# Nanobody mutations against a BC1872 family protein

The target is a BC1872 family protein from Paenibacillus.

Target sequence: MTQTALTREQVLAMEPGNKLNAWVAWKVMGYSATDTSFNPHKGELYIRKLVKNASLGKLPNGVAIVEFAYMEMLPEFSENITAAWEVFTHFDMPLVQKMFDRDDRDYYICEIGPYRARGATAPEAICKAALLAVLDI

Starting nanobody, numbered sequentially along the chain: QVQLQESGGGLVQPGGSLRLSCAASGTSVSDNNMGWYRQAPGKERELVASIFFFGGTEYAESVEGRFTISRDNVKNTLYLQMNSLKPEDTAMYYCRDEFTESWGQGTQVTVSS

Structure prediction before any mutation:
């Protein structure tokens, strides 16, 4: 019926990038999906911010500004460790571990309660585990 | 240049169903946020349903559970499946490409007993 429903398989198969970042923004970090804007020419994802109810100054013509909107690039949650850390610390007692294999290929595992996900990078593992946890899948 | 062409409107009895289509050219329905809006006589145009580039959807409370937004990437077409139609759903329905802010011409939906 319905709603776009993510499955566990869809989450685990996502590549780091704009779609994973948008899902994390919407479902984990509480951004409104209606405030998102994707620029296909630049491949950039923005979110609209609104400032209200403040003395915001005046336009050059003297007209008072009572609210304004601006566009900000969405944090690259699945690609940037500083952004991923905001996702990570959103939860109580999350765990992320760097793992090694015999071929010197590093990977990461993030665990949030009973949910876990693997990623080639810590941001990827964190974002996927966070989505699994919030969606209870 | 973006062009959006709605179709599928008409006259229907309460409880009936309609499927609106919005054929797009000059833009990709799968790469952009897209929306369905409606405007009843004497009212402001209102958002009915959105589908986001990443696949998420949202609906106005008045239509949730009855309407479904979807898209066909091969046909580059946006859809609105409208079930359990009510007289208050009577309006001109428009599709919109949210990136370019382009509108279609609209298709009339009339629900009357």
């Amino acid at each position: 019926m319905t709603q776009t429903a993510l499955t566990r398989e869809q989450v685990l198969a996502m590549e780091p990038g704009n779609k994973l970042n948008a899902w994390v923004a919407w479902k984990v970090m509480g951004y409104s999906a209606t405030d998102t804007s994707f620029n296909p020419h630049k491949g950039e994802l923005y979110i609209r911010k609104l400032v209200k109810n403040a003395s915001l100054g005046k336009l050059p013509n003297g007209v008072a500004i009572v609210e304004f909107a601006y566009m900000e690039m969405l944090p690259e949650f699945s690609e940037n460790i500083t952004a991923a850390w905001e996702v990570f610390t959103h939860f109580d007692m999350p765990l992320v571990q760097k793992m090694f294999d015999r071929d010197d290929r590093d990977y990461y595992i993030c665990e949030i309660g009973p949910y876990r996900a693997r990623g080639a990078t810590a941001p990827e593992a964190i974002c996927k585990a966070a989505l699994l946890a919030v969606l209870d899948i | 240049q973006v062009q959006l062409q709605e179709s599928g409107g008409g006259l229907v009895q309460p409880g009936g169903s309609l499927r609106l289509s919005c054929a797009a050219s000059g833009t990709s329905v799968s790469d952009n946020n897209m929306g369905w809006y409606r405007q009843a006589p004497g009212k402001e145009r209102e958002l009915v349903a959105s589908i986001f580039f990443f696949g998420g959807t949202e609906y106005a409370e008045s239509v949730e559970g009855r309407f479904t937004i979807s898209r066909d990437n091969v046909k580059n077409t946006l859809y609105l499946q409208m079930n359990s139609l009510k007289p208050e759903d009577t309006a001109m329905y428009y599709c919109r490409d949210e990136f370019t802010e382009s509108w279609g011409q609209g298709t009339q939906v009339t629900v009357s007993s």

All structures and outcomes here are computed predictions, untested by experiment.

## 1. F52R + F53Y + F54V

With F52R + F53Y + F54V, computed binding drops sharply. These CDR2 phenylalanines all pack against the target: Phe52 on Ala33 and Thr34; Phe53 on Asn18, Lys19, Ala22, Phe38 and Leu45; Phe54 on Lys19, Ala22, Trp23 and Trp26. The candidate has no reliable placement, plausibly because this nonpolar packing is disrupted.

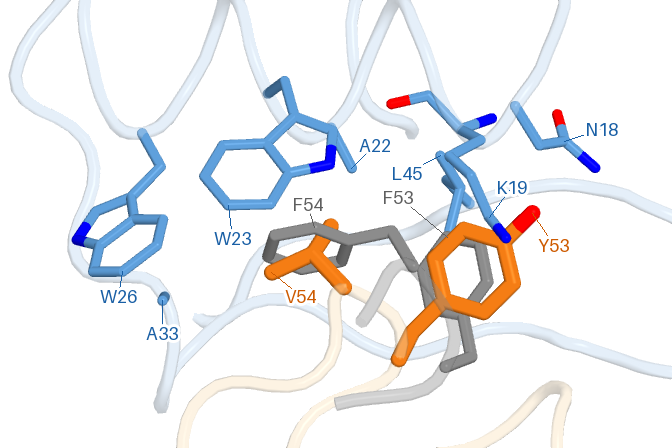
F53Y and F54V near target Ala22, Trp23 and Leu45, with old side chains gray, new ones orange and target residues blue. Throughout, dashed lines are the polar contacts of just the one model drawn; some don't hold up in repeat predictions, and the text doesn't count them.

## 2. N33W + F52Y + F54R

N33W + F52Y + F54R is predicted to be strongly deleterious. The binder's Asn33, in CDR1, hydrogen-bonds to the backbone and side chain of target Thr36, which bulky tryptophan may be unable to do. Arg54 also brings charge to a site lined with tryptophans.

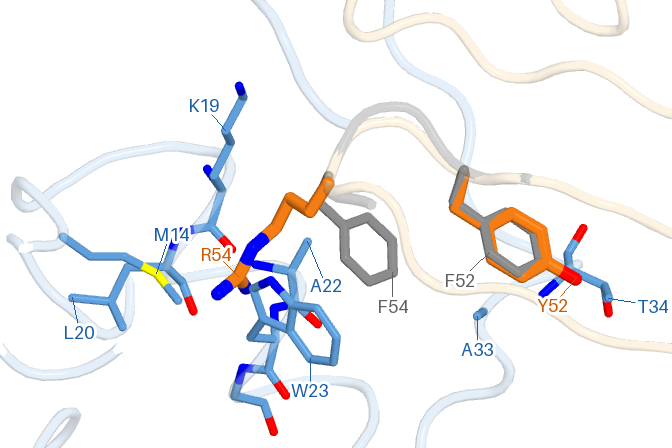
F54R and F52Y, overlaid on the earlier pose, near target Lys19, Trp23 and Ala33.

## 3. D31E + G56Y

Computed binding falls steeply with D31E + G56Y. The binder's Asp31 only grazes target Phe38, and Gly56 lightly touches target Thr4, Trp23 and Trp26. Such faint contacts explain little, though glycine may permit a loop shape that tyrosine cannot.

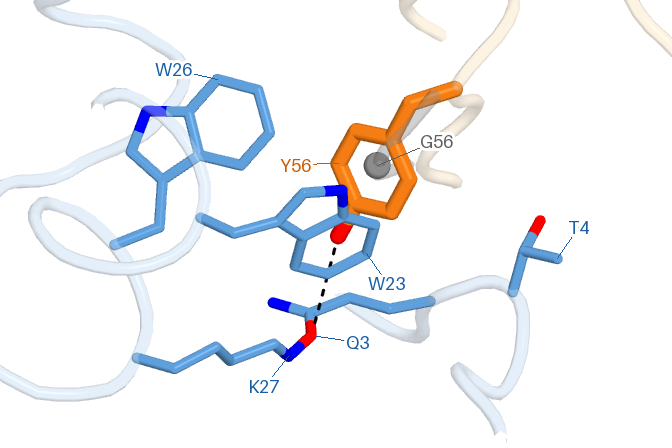
G56Y near target Thr4, Trp23 and Trp26.

## 4. F53Q + T57L

F53Q + T57L lowers computed binding greatly. Glutamine puts a polar amide where the binder's ring meets target Phe38 and Leu45. That seems the likelier cost, since binder Thr57 merely brushes target Thr2, Gln3, Thr4 and Trp26.

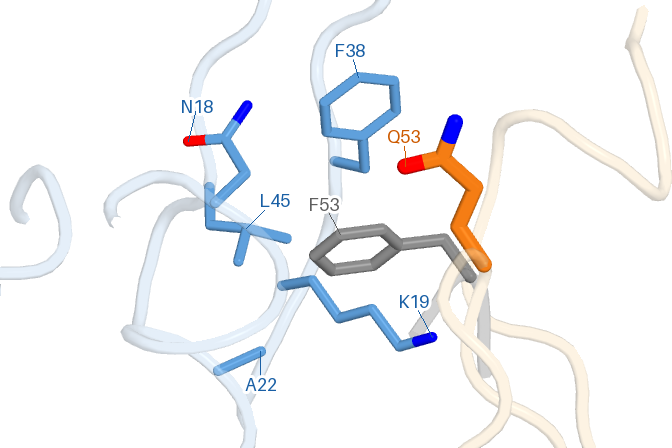
F53Q near target Ala22, Phe38 and Leu45.

## 5. F54T + G55Q

The pair F54T + G55Q is predicted to be highly deleterious. Threonine is probably too small to cover target Trp23 and Trp26 as Phe54 does. Glutamine may also strain the binder's turn at Gly55, which skims target Thr4 and Trp23.

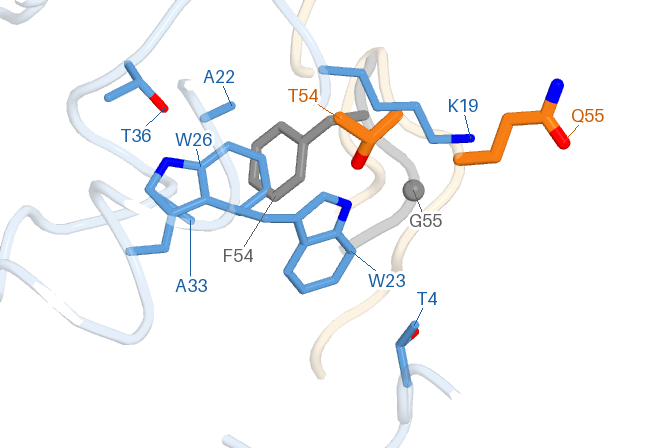
F54T and G55Q near target Thr4, Trp23 and Trp26.

## 6. F53N + F54Y + F99L

For F53N + F54Y + F99L, computed binding goes far down. In the binder, position 53 loses its ring, position 54 gains a hydroxyl, and CDR3 loses the ring resting on target Asn39. With the pose uncertain, these effects cannot be separated.

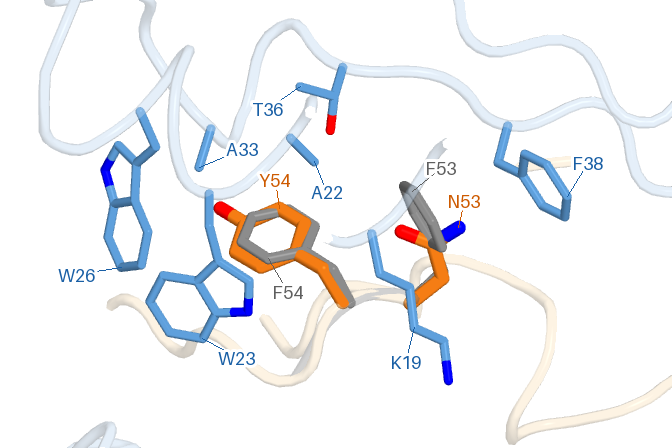
F54Y and F53N, overlaid on the earlier pose, near target Trp23, Trp26 and Phe38.

## 7. F53L + G56V + T57I

A large loss of computed binding follows F53L + G56V + T57I. Leucine remains nonpolar but may fill the space beside target Phe38 less well than a flat ring. Branched valine could also distort CDR2.

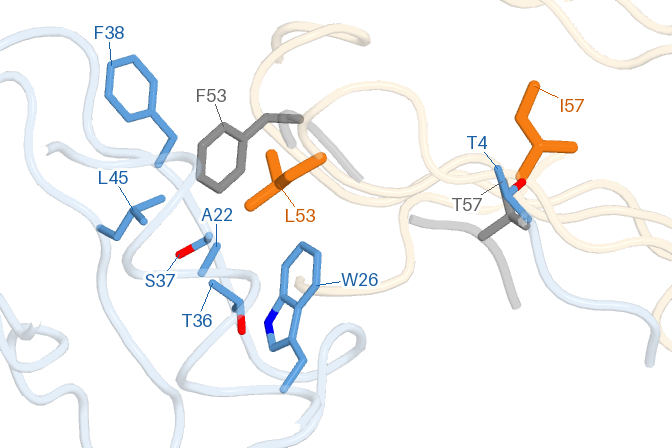
F53L and T57I near target Thr4, Trp26, Phe38 and Leu45.

## 8. G56F + E58K

G56F + E58K is predicted to be severely deleterious. The binder's Glu58 lies against target Trp26, and lysine reverses its charge. Phenylalanine also replaces Gly56, so crowding near the target's tryptophans is another possible cause.

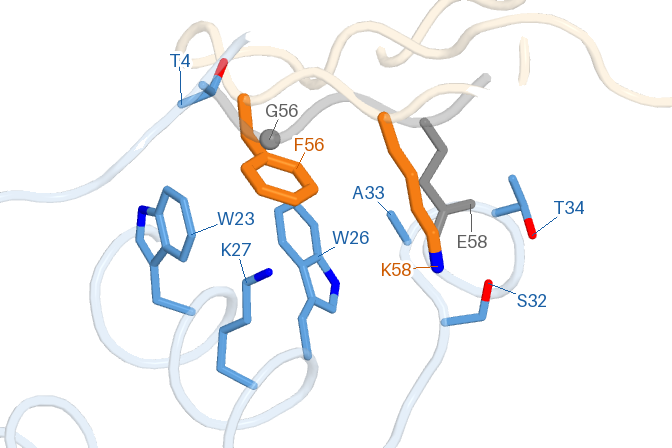
G56F and E58K near target Trp23, Trp26 and Ser32.

## 9. F52K + F53L + T57H

Computed binding plunges with F52K + F53L + T57H. Flexible, charged lysine replaces the ring on target Ala33 and Thr34, while leucine replaces the ring beside target Phe38. Lost aromatic packing may explain why no dependable pose emerges.

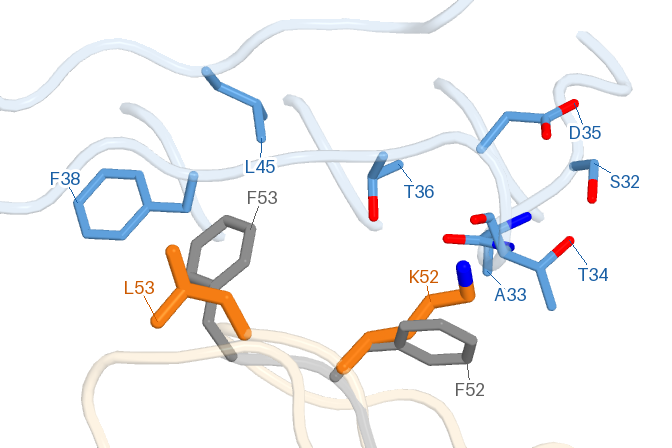
F53L and F52K, overlaid on the earlier pose, near target Ala33, Thr34 and Phe38.

## 10. N32I + F99L

With N32I + F99L, computed binding goes up, and this candidate becomes the running best. The binder's Asn32 grazed target Phe38 and Pro40, whereas Ile32 holds no consistent contact. Leu99 just touches target Ser37, where Phe99 packed on Asn39. These thinner contacts do not explain the gain, but the ring at binder position 99 appears dispensable.

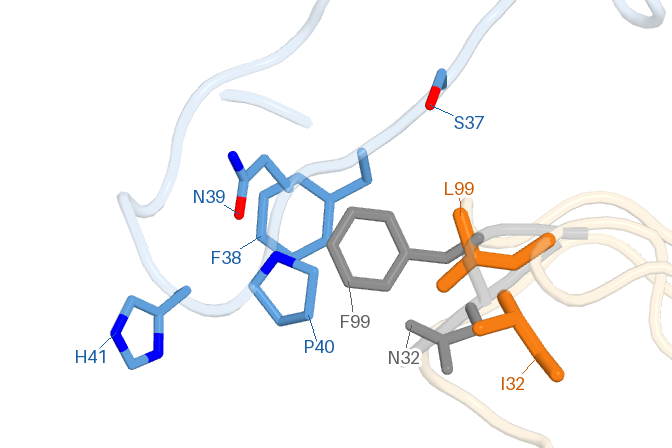
F99L and N32I near target Ser37, Asn39 and Pro40.

## 11. F54L + T57N

F54L + T57N takes computed binding far below the running best. The binder's Phe54 packs on target Lys19, Ala22, Trp23, Trp26 and Ala33, and its backbone hydrogen-bonds to Trp23. Asn57 alters only a glancing contact, which suggests that leucine cannot stand in for the ring.

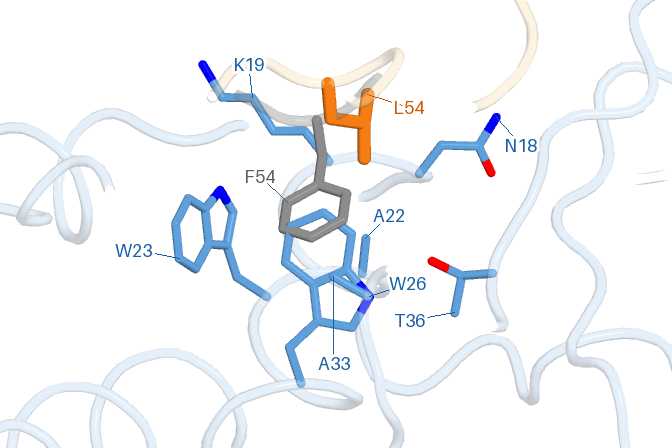
F54L near target Ala22, Trp23 and Trp26.

## 12. N33L + T57D

N33L + T57D is predicted to be very deleterious. Leucine's side chain cannot reproduce the hydrogen bond from binder Asn33 to the backbone of target Thr36. Asp57 adds a charge near target Gln3, Thr4 and Trp26, and either change could be responsible.

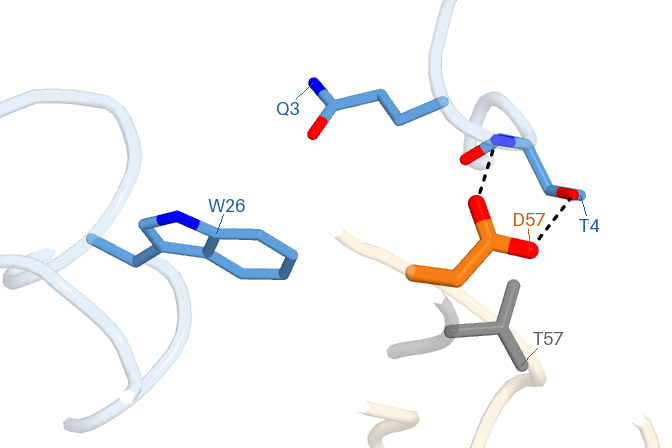
T57D near target Gln3, Thr4 and Trp26.

## 13. F52W + E98Y

Computed binding rises sharply with F52W + E98Y, making this the running best. Where Phe52 covered target Ala33 and Thr34, the larger Trp52 spans Ala22, Trp26, Ser32, Ala33 and Thr36. In CDR3, Glu98 had no stable contact, but Tyr98 packs on target Ala33 and Thr34. The rings plausibly bury more surface together, though neither is tested alone.

Elsewhere in the binder, Leu47 now packs on target Thr34, Glu58 hydrogen-bonds to target Trp26, and Asn33 to the side chain of target Thr36. The Phe54 backbone loses its bond to target Trp23.

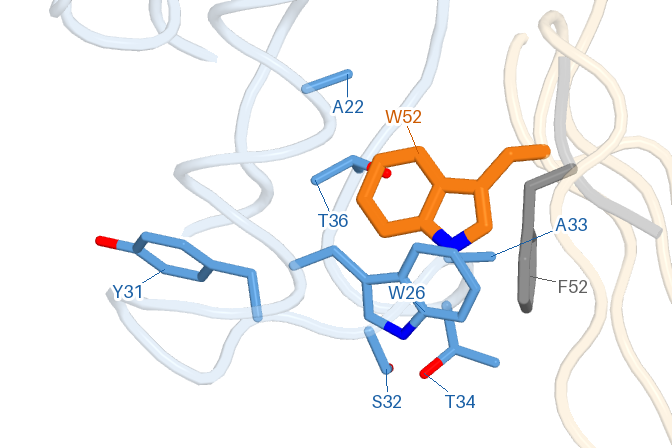
F52W near target Ala22, Trp26, Ser32, Ala33 and Thr36.

## 14. S28T + N33Q + Y59I

S28T + N33Q + Y59I is predicted to be beneficial and becomes the running best. The binder's Gln33 keeps the hydrogen bond to target Thr36, adds bonds to the backbones of target Ala33 and Thr36, and packs on Ser37. The amide's longer reach may account for the gain, although it is not isolated.

Binder position 28 still makes no lasting contact, and Ile59 newly brushes target Gln3. The gain comes despite binder Arg96 now lying near the like charge of target Arg48.

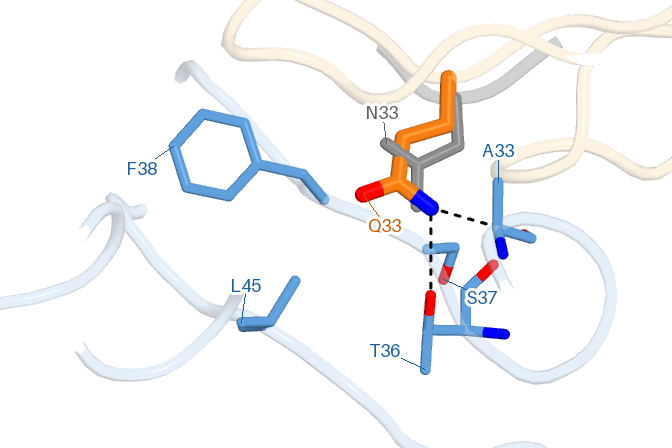
N33Q near target Ala33, Thr36 and Ser37.

## 15. Q33G + I51G + E101G

Q33G + I51G + E101G sends computed binding steeply down. The binder loses the Gln33 hydrogen bonds, the light touch of Ile51 on target Ala33, and the salt bridge from Glu101 to target Arg48. The glycines may also loosen its fold.

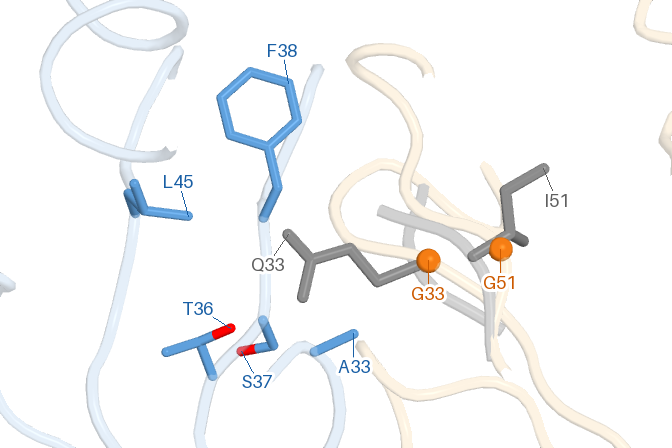
Q33G and I51G, overlaid on the earlier pose, near target Ala33, Thr36 and Ser37.

## 16. F53M + L99M

The prediction for F53M + L99M is strongly deleterious. Flexible methionine presumably fits against target Phe38 and Leu45 less well than the rigid Phe53. The binder's Leu99, which by now packs on target Asn39, changes too and may contribute.

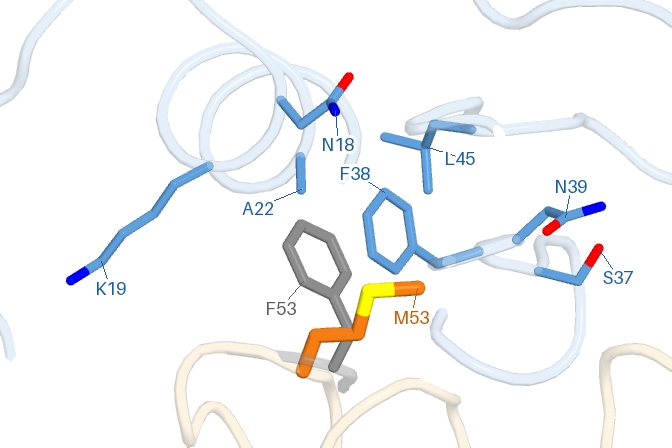
F53M, overlaid on the earlier pose, near target Ala22, Phe38 and Leu45.

## 17. D31Y + F54W + E58Q

Computed binding goes down heavily with D31Y + F54W + E58Q. In the running best, Asp31 packs on target Pro40, while Glu58 packs on target Trp26 and Ser32 and hydrogen-bonds to Trp26 and the Ala33 backbone. Glutamine could weaken those bonds, and tryptophan may be too large for the Phe54 site.

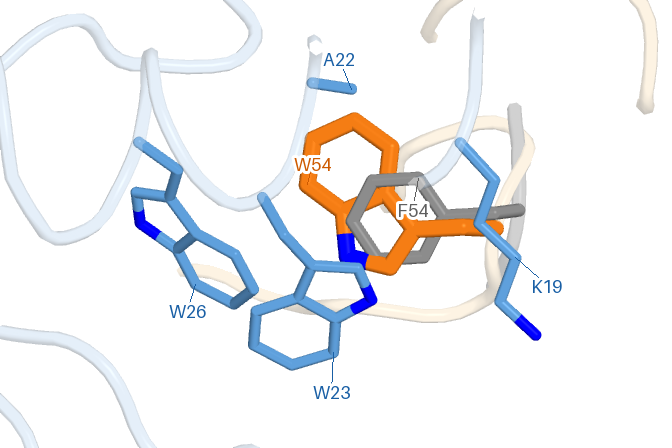
F54W, overlaid on the earlier pose, near target Lys19, Ala22, Trp23 and Trp26.

## What the target wants from a binder

Candidate 14 is the best overall, carrying S28T + N32I + N33Q + F52W + Y59I + E98Y + F99L. Its computed binding is far above the starting design's, and its interface is predicted with confidence.

Final sequence: QVQLQESGGGLVQPGGSLRLSCAASGTTVSDIQMGWYRQAPGKERELVASIWFFGGTEIAESVEGRFTISRDNVKNTLYLQMNSLKPEDTAMYYCRDYLTESWGQGTQVTVSS

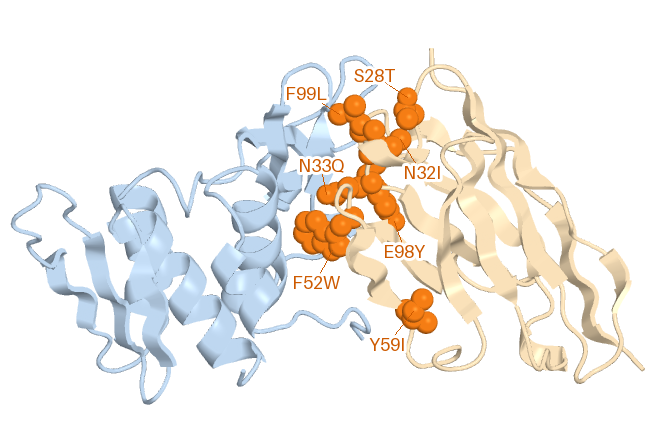
The final complex, with the target pale blue, the binder pale orange and mutated side chains as orange spheres.

The predictions favor an aromatic CDR2: Trp52 spanning target Ala22, Trp26 and Ala33, Phe53 against target Phe38 and Leu45, and Phe54 against target Trp23 and Trp26. Every candidate replacing either phenylalanine at 53 or 54 fares much worse, even with another aromatic, although always alongside other mutations.

Around this core, they favor an amide at binder position 33 for target Thr36, with glutamine bonding most extensively. Glu58 pairs with target Trp26, and Glu101 with target Arg48. The binder's Tyr98 and Leu47 cover target Thr34, Leu99 rests on target Asn39, and Asp31 and Ile32 finally pack on target Pro40.

The predictions argue against positive charge at binder positions 52, 54 and 58, and against losing the amide at 33. They also favor keeping Gly55, Gly56 and Thr57: these hardly touch the target, yet no candidate altering them holds a convincing pose.